# Editing a minibinder against acyl carrier protein

The target is an acyl carrier protein from Burkholderiales: MTNTIDITETIQATCRELLKLPDLAPGEDFFDRGVSSLTVVELQLRIEEQLSLQVATSKLMAAPSIDGWANAYRDAASAA

The starting binder has 70 residues: PSPREESFEKLAPVFEKFAEELAADPAEYTEDEFREIFEEKIRENGISDEENASVVSRLFRAVLHYYANR

The site is mostly helical. Target Leu38, Val41 and Leu45 form a hydrophobic strip, bordered by charged Glu42, Arg46, Glu48 and Glu49. The binder's first and third helices lie against this strip, and the third also reaches target Phe31, Ser37, Gln44, Thr57 and Met61.

All structures and changes in binding here are computed, not measured. Each design edits the template, meaning the best binder so far. Edited residues always belong to the binder, and the residues they touch belong to the target.

1. This design has tryptophan in place of Phe8, which rests on target Leu38, Val41, Glu42 and Leu45, and histidine in place of Ala62, which meets Ser37 and Leu38. Following these edits, the complex shows impaired predicted binding. No reliable pose emerges, so crowding by the larger rings is only a possible explanation.

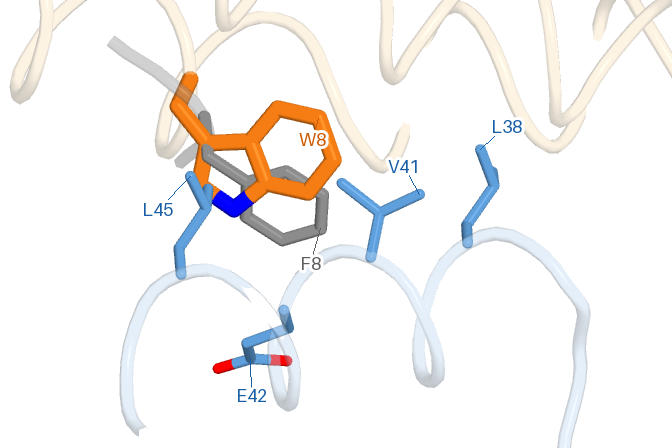
Tryptophan (orange) in place of Phe8 (gray), overlaid on the template's pose, with target Leu38, Val41, Glu42 and Leu45 (blue). Here and below, any dashes link polar atoms that lie close in one sampled model; the text follows the consensus of the predictions, so the two can differ.

2. Glutamine goes in place of Glu5, which forms a salt bridge with target Arg46, and aspartate in place of Tyr66, which grazes Ser37. This form is predicted to perform far better than the template, and both edits carry forward. Gln5 hydrogen-bonds to target Glu42, and Asp66 takes over from binder His65 in bonding to Ser37. Binder Ser2 gains a hydrogen bond to Glu49, and binder Val55 meets Leu45. Removing a negative charge near Glu42 may help, as may giving Ser37 a good acceptor.

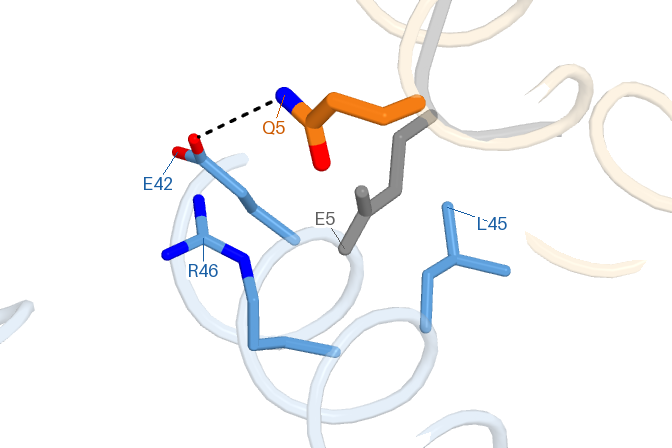
Glutamine in place of Glu5, with target Glu42, Leu45 and Arg46.

3. The edits are lysine in place of Ser2, the loop residue bonded to target Glu49, and methionine in place of His65, which lies against Phe31 and Met61. Predicted affinity, set against the template, comes out far behind. Met65 keeps both partners, but Lys2 finds no lasting contact and binder Ala12 leaves Leu38. The lost hydrogen bond or the lost ring could be responsible.

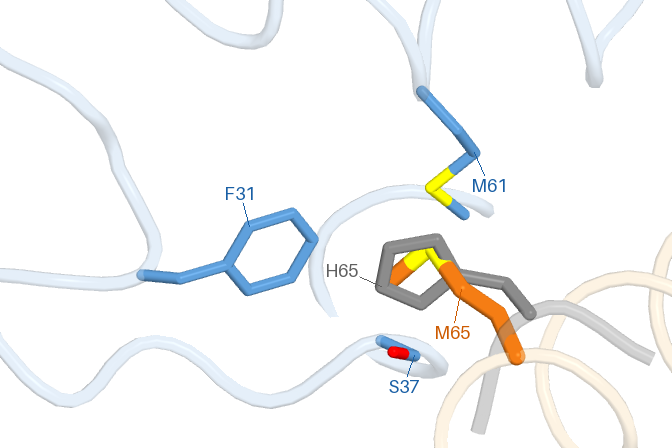
Methionine in place of His65, with target Phe31, Ser37 and Met61.

4. Tyrosine goes in place of Phe8, on the hydrophobic strip, and leucine in place of Ala62, beside target Ser37. The modelled complex shows greatly impaired binding. Tyr8 keeps its packing and hydrogen-bonds to the Leu38 backbone, while Leu62 adds Val40, Val41, Thr57 and Met61. However, binder Ser2, Ala12 and Val55 lose contacts, suggesting that local bulk disturbs the wider fit.

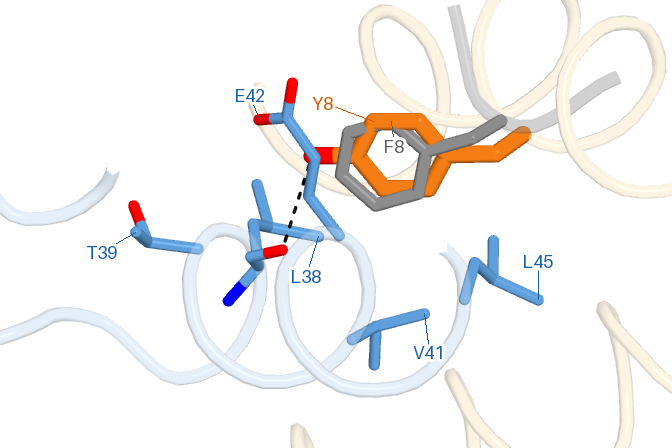
Tyrosine in place of Phe8, with target Leu38, Thr39, Val41, Glu42 and Leu45.

5. This design puts isoleucine in place of Phe8 and arginine in place of Leu59, both of which touch target Val41 in the strip. It is predicted to perform far worse than the template. Its placement on the target is uncertain, but a charge probably suits the strip poorly, and beta-branched isoleucine may fit awkwardly.

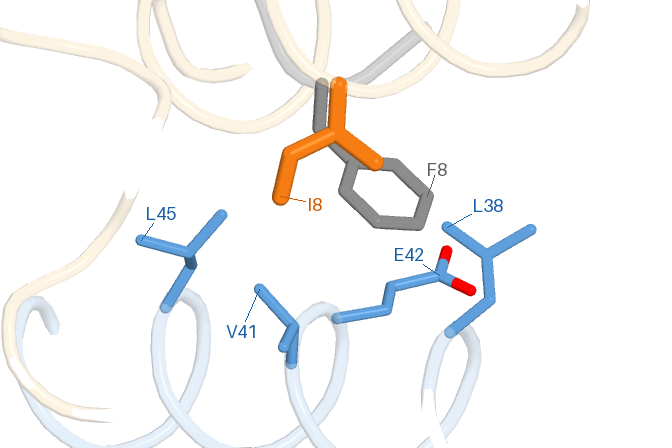
Isoleucine in place of Phe8, overlaid on the template's pose, with target Leu38, Val41, Glu42 and Leu45.

6. Asparagine goes in place of Arg4, which lies on target Leu45 and pairs with Glu48, and tyrosine in place of Arg61, which touches Thr57. Computed affinity comes out behind the template's. Tyr61 reaches target Thr57 and Ser58, while Asn4 keeps only Leu45. The missing salt bridge is a plausible cause, as asparagine is short and uncharged.

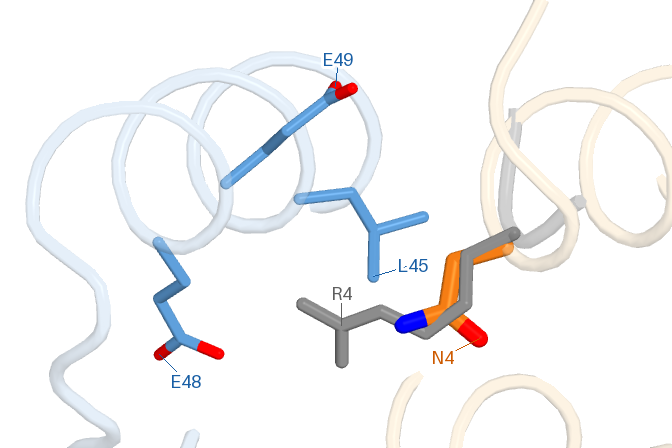
Asparagine in place of Arg4, with target Leu45, Glu48 and Glu49.

7. The edits are methionine in place of Gln5, which bonds to target Glu42, and leucine in place of Phe34, a second-helix residue without stable target contact. The complex shows greatly improved predicted binding, and this design becomes the template. Met5 lies against Leu45 and Arg46, where its flexible, nonpolar chain probably extends the hydrophobic interface. Leu34 stays off the target, though it could contribute through the binder's fold.

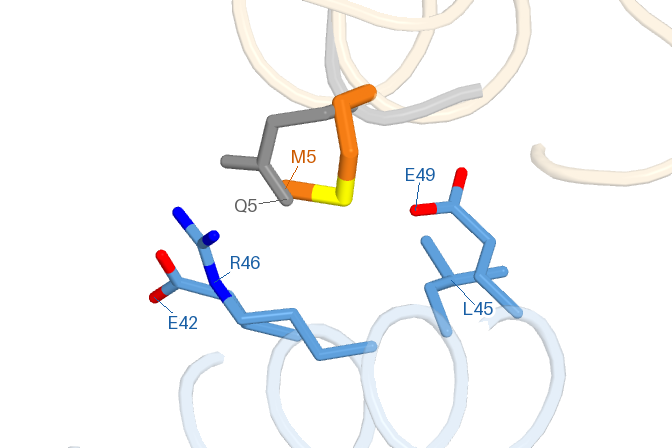
Methionine in place of Gln5, with target Glu42, Leu45, Arg46 and Glu49.

8. Tyrosine goes in place of Glu16, which touches target Leu38, and phenylalanine in place of Leu59, which touches Val41. This form is expected to perform far worse than the template. Both contacts persist, Phe59 adds Leu38, and binder Ser2 and His65 gain hydrogen bonds. Yet binder Ala12 and Val55 leave the strip, perhaps held away by the bulky rings.

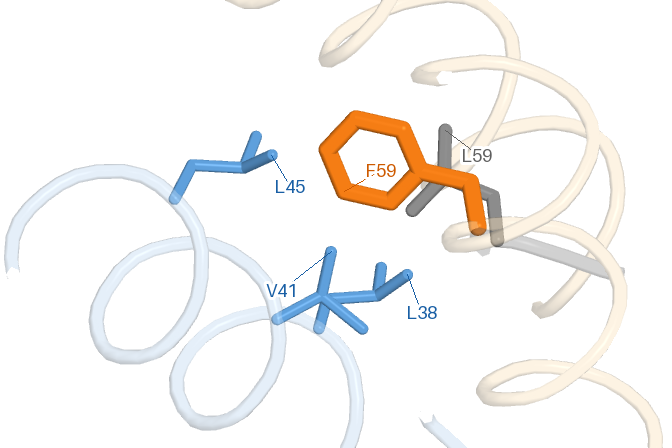
Phenylalanine in place of Leu59, with target Leu38, Val41 and Leu45.

9. This design has methionine in place of Glu16, on target Leu38, and isoleucine in place of Ala62, on Ser37. Its predicted affinity comes out far behind. Met16 keeps Leu38 and Ile62 adds Val41 and Met61, while binder Arg58 loses a hydrogen bond to Gln54 in a target loop. Position 62 may have too little room for isoleucine.

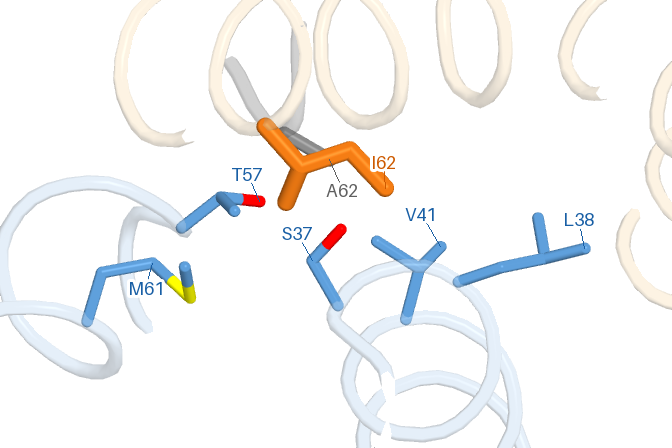
Isoleucine in place of Ala62, with target Ser37, Leu38, Val41, Thr57 and Met61.

10. Tyrosine goes in place of Arg4 and threonine in place of Arg58. Both arginines pair with target Glu48; Arg4 also touches Leu45, and Arg58 meets Gln44 and Gln54. Following these edits, computed binding is greatly impaired. Tyr4 only brushes Leu45, Thr58 settles on Val41 and Thr57, and binder Met5 trades Leu45 for Glu42. Losing both salt bridges while uncovering Leu45 probably explains the drop.

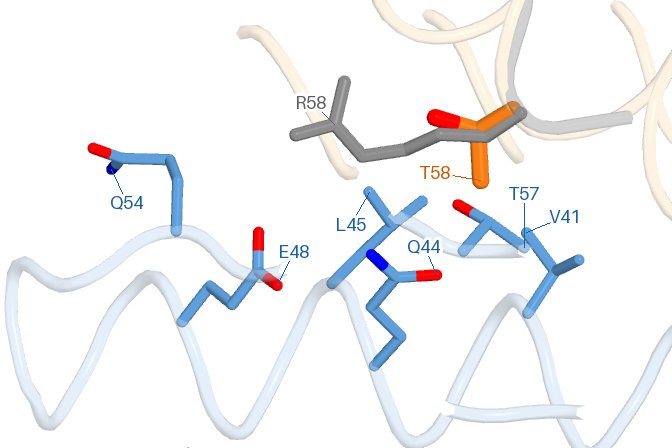
Threonine in place of Arg58, with target Val41, Gln44, Leu45, Glu48, Gln54 and Thr57.

11. The edits are arginine in place of Glu40, off the interface, and tyrosine in place of His65, against target Phe31 and Met61. This form is predicted to perform on a par with the template, which stays. Tyr65 keeps both partners, suggesting that either ring suits this patch.

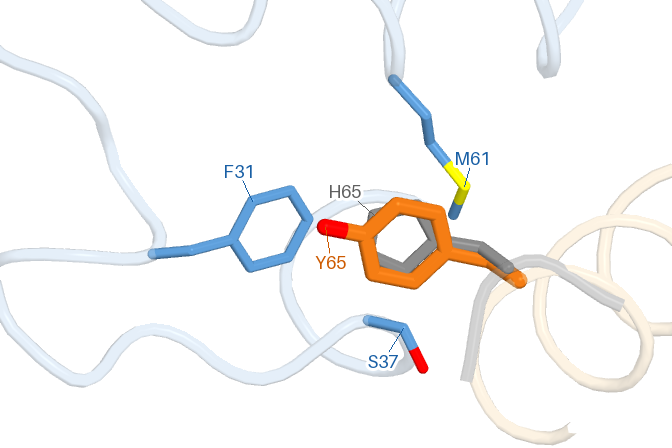
Tyrosine in place of His65, with target Phe31, Ser37 and Met61.

12. Tyrosine goes in place of Phe8, on the strip, and phenylalanine in place of Glu16, on target Leu38. Modelled affinity comes out far behind the template's. Tyr8 again bonds to the Leu38 backbone but now loses Val41, and Phe16 makes no lasting contact. A hydroxyl may be costly to bury here, though the edit at 16 could also matter.

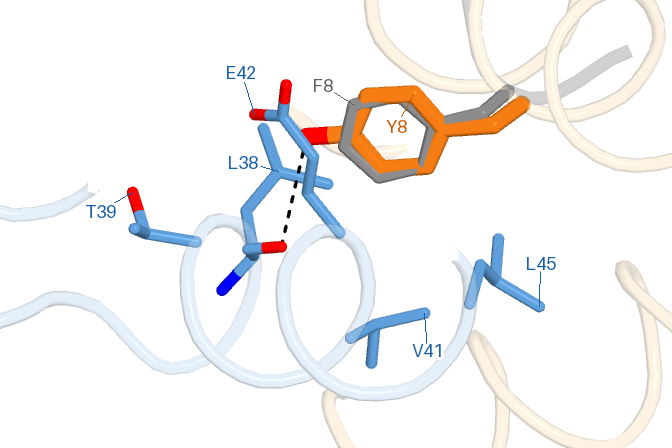
Tyrosine in place of Phe8, with target Leu38, Thr39, Val41, Glu42 and Leu45.

13. This design puts proline in place of Arg4, the partner of target Leu45 and Glu48, and tyrosine in place of Leu59, on Val41. The complex shows greatly impaired predicted binding. Pro4 forms no salt bridge and hardly reaches Leu45, Tyr59 moves to Leu38, and binder Val55 leaves Leu45. Both edits plausibly loosen the hold on the strip.

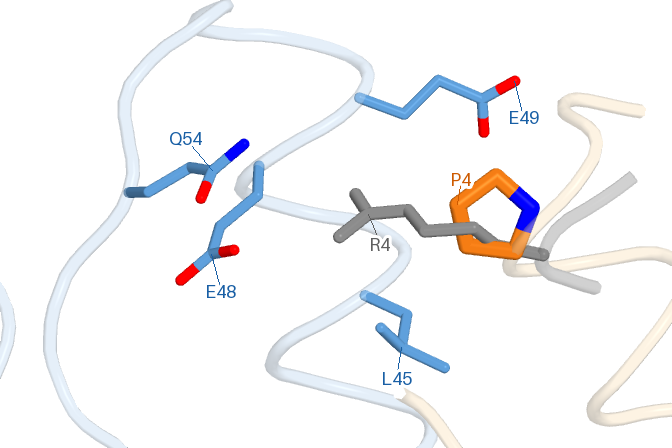
Proline in place of Arg4, with target Leu45, Glu48, Glu49 and Gln54.

14. Leucine goes in place of Phe15, on target Leu38, and glutamate in place of Arg58, which meets Gln44, Glu48 and Gln54. This form is computed to perform far worse than the template. Leu15 keeps Leu38, but binder Ala12 and Glu16 lose it, and Glu58 touches only Thr57. Repulsion from Glu48 and thinner packing may outweigh new hydrogen bonds from binder Ser2 and His65.

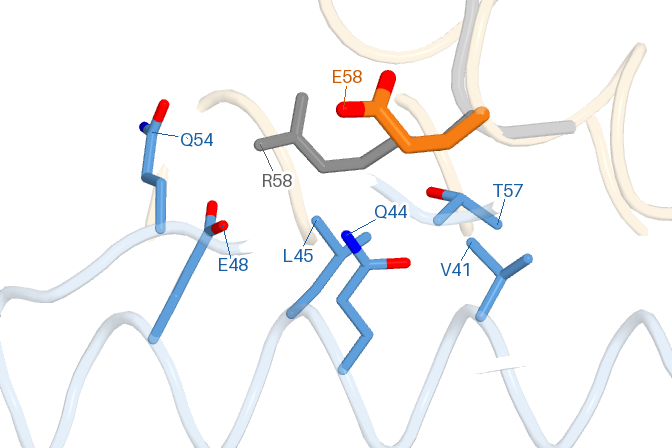
Glutamate in place of Arg58, with target Val41, Gln44, Leu45, Glu48, Gln54 and Thr57.

15. The edits are histidine in place of Arg58, which meets target Gln44, Glu48 and Gln54, and tyrosine in place of Ala62, beside Ser37. Predicted affinity comes out far behind. His58 touches only Leu45, which binder Arg4 loses. Tyr62 spreads over Ser37, Val40, Val41, Thr57 and Met61 and hydrogen-bonds to Gln44, but these contacts may reflect crowding more than fit.

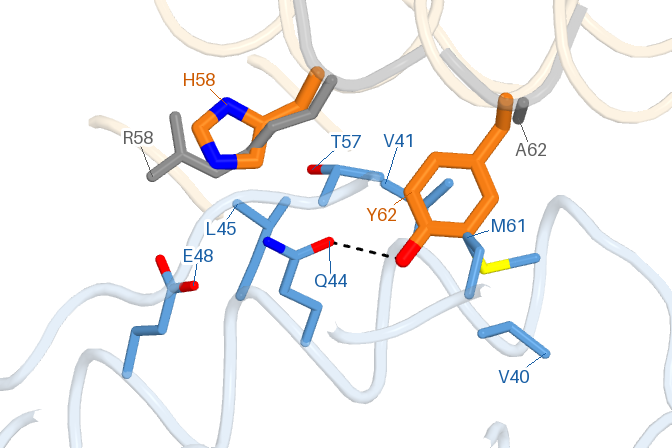
Tyrosine in place of Ala62 and histidine in place of Arg58, with target Val40, Val41, Gln44, Leu45, Glu48, Thr57 and Met61.

16. Alanine goes in place of Arg58, the partner of target Gln44, Glu48 and Gln54, and valine in place of Arg61, on Thr57. The modelled complex shows improved binding, and both edits enter the template. Ala58 touches Thr57, Val61 covers target Thr57 and Ser58, and binder Ser2 meets Glu49. The salt bridge from 58 is thus dispensable in this pairing. Compact side chains may sit more easily against Thr57, though neither edit can be credited alone.

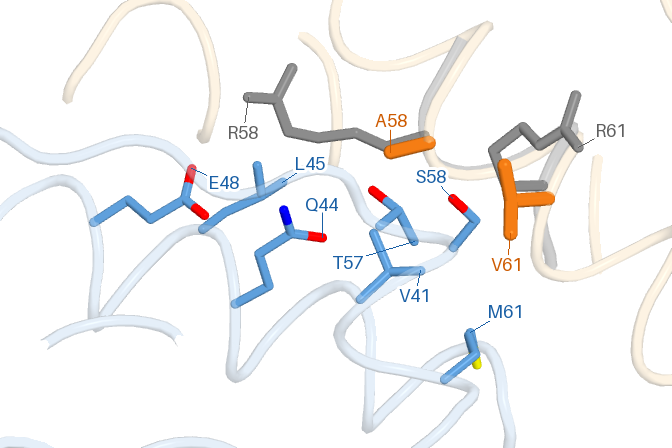
Alanine in place of Arg58 and valine in place of Arg61, with target Val41, Gln44, Leu45, Glu48, Thr57, Ser58 and Met61.

17. This design has tyrosine in place of Phe15, on target Leu38, and methionine in place of Ala58, on Thr57. It is predicted to perform on a par with the template and is not kept. Tyr15 retains Leu38, Met58 reaches Val41, Gln44 and Leu45, and binder His65 bonds to Ser37. Binder Val55 loses Leu45, so gains and losses may cancel.

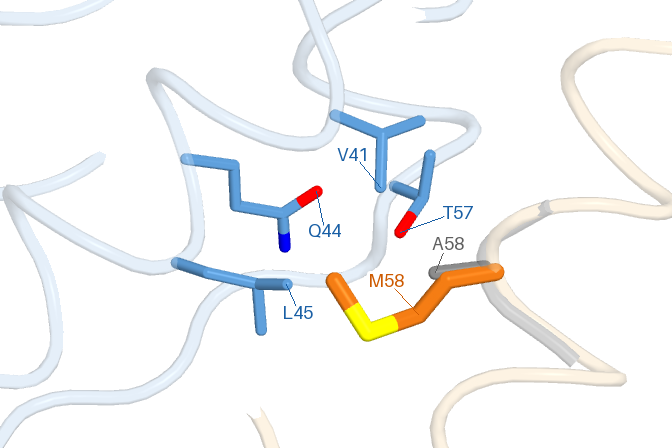
Methionine in place of Ala58, with target Val41, Gln44, Leu45 and Thr57.

18. Proline goes in place of Glu16, on target Leu38, and lysine in place of Leu59, on Val41. Computed affinity comes out far behind the template's. The binder shifts: Pro16 is out of contact, Lys59 lies across Val41, Gln44 and Leu45, binder Phe60 moves onto the strip, and Arg4 loses its salt bridge. Proline probably distorts the first helix, while lysine brings charge to a nonpolar surface.

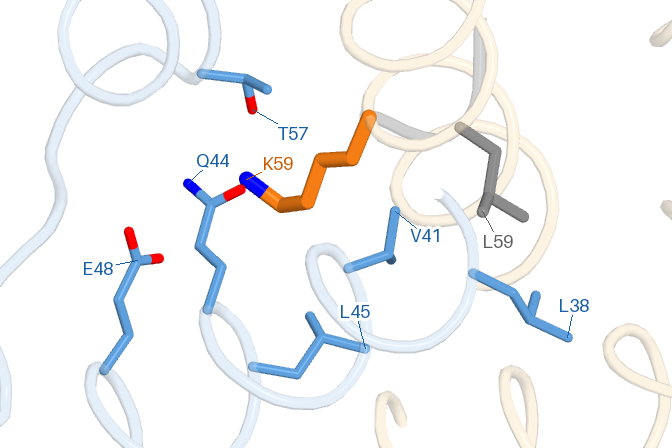
Lysine in place of Leu59, with target Leu38, Val41, Gln44, Leu45, Glu48 and Thr57.

19. The edits are leucine in place of Phe8, which spans the strip, and lysine in place of Ala24, off the interface. The complex shows essentially unchanged predicted binding, so the template stays. Leu8 touches just Glu42 and Leu45, and Lys24 remains clear of the target. An aromatic ring appears not to be essential at position 8.

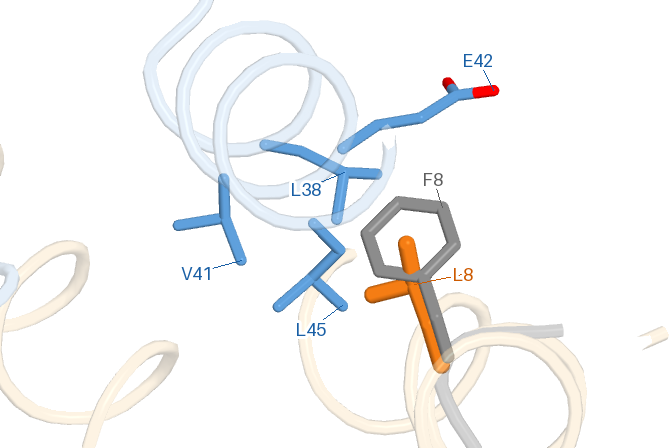
Leucine in place of Phe8, with target Leu38, Val41, Glu42 and Leu45.

The best overall is design 16, predicted to bind far better than the start. It carries Met5, Leu34, Ala58, Val61 and Asp66: PSPRMESFEKLAPVFEKFAEELAADPAEYTEDELREIFEEKIRENGISDEENASVVSALFVAVLHDYANR

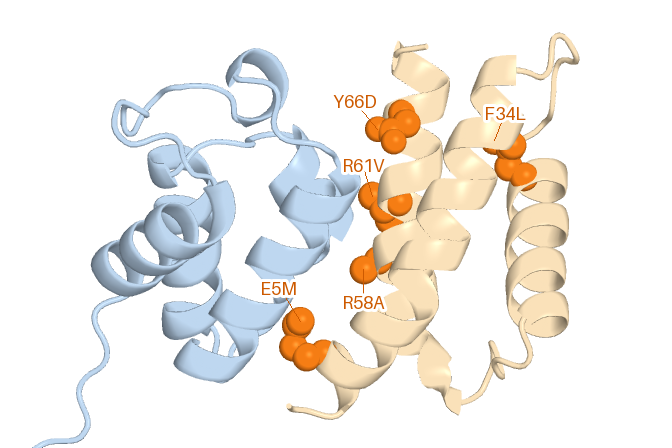
The final complex, with the target pale blue, the binder pale orange and side chains that differ from the start as orange spheres.

Because the edits come in pairs, preferences at single positions are inferences. The predictions favor a binder that covers target Leu38, Val41 and Leu45 with well-fitted nonpolar side chains: methionine at 5, phenylalanine or leucine at 8, and leucine at 59, supported by binder Ala12, Val55 and an aromatic ring at 15. Around this core, they favor serine at 2 near target Glu49, arginine at 4 for Glu48, retaining glutamate at 16 beside Leu38, and aspartate at 66 for Ser37. Alanine at 58 with valine at 61 suits the surface around target Thr57, and methionine is tolerated at 58. Position 62 does best as alanine, and histidine or tyrosine at 65 suits target Phe31 and Met61.

The predictions disfavor designs with bulk at 62, charged or aromatic residues at 59, tryptophan, tyrosine or isoleucine at 8, negative charge at 58, or proline in the first helix. They also caution against adding contacts in one place at the expense of packing along the strip.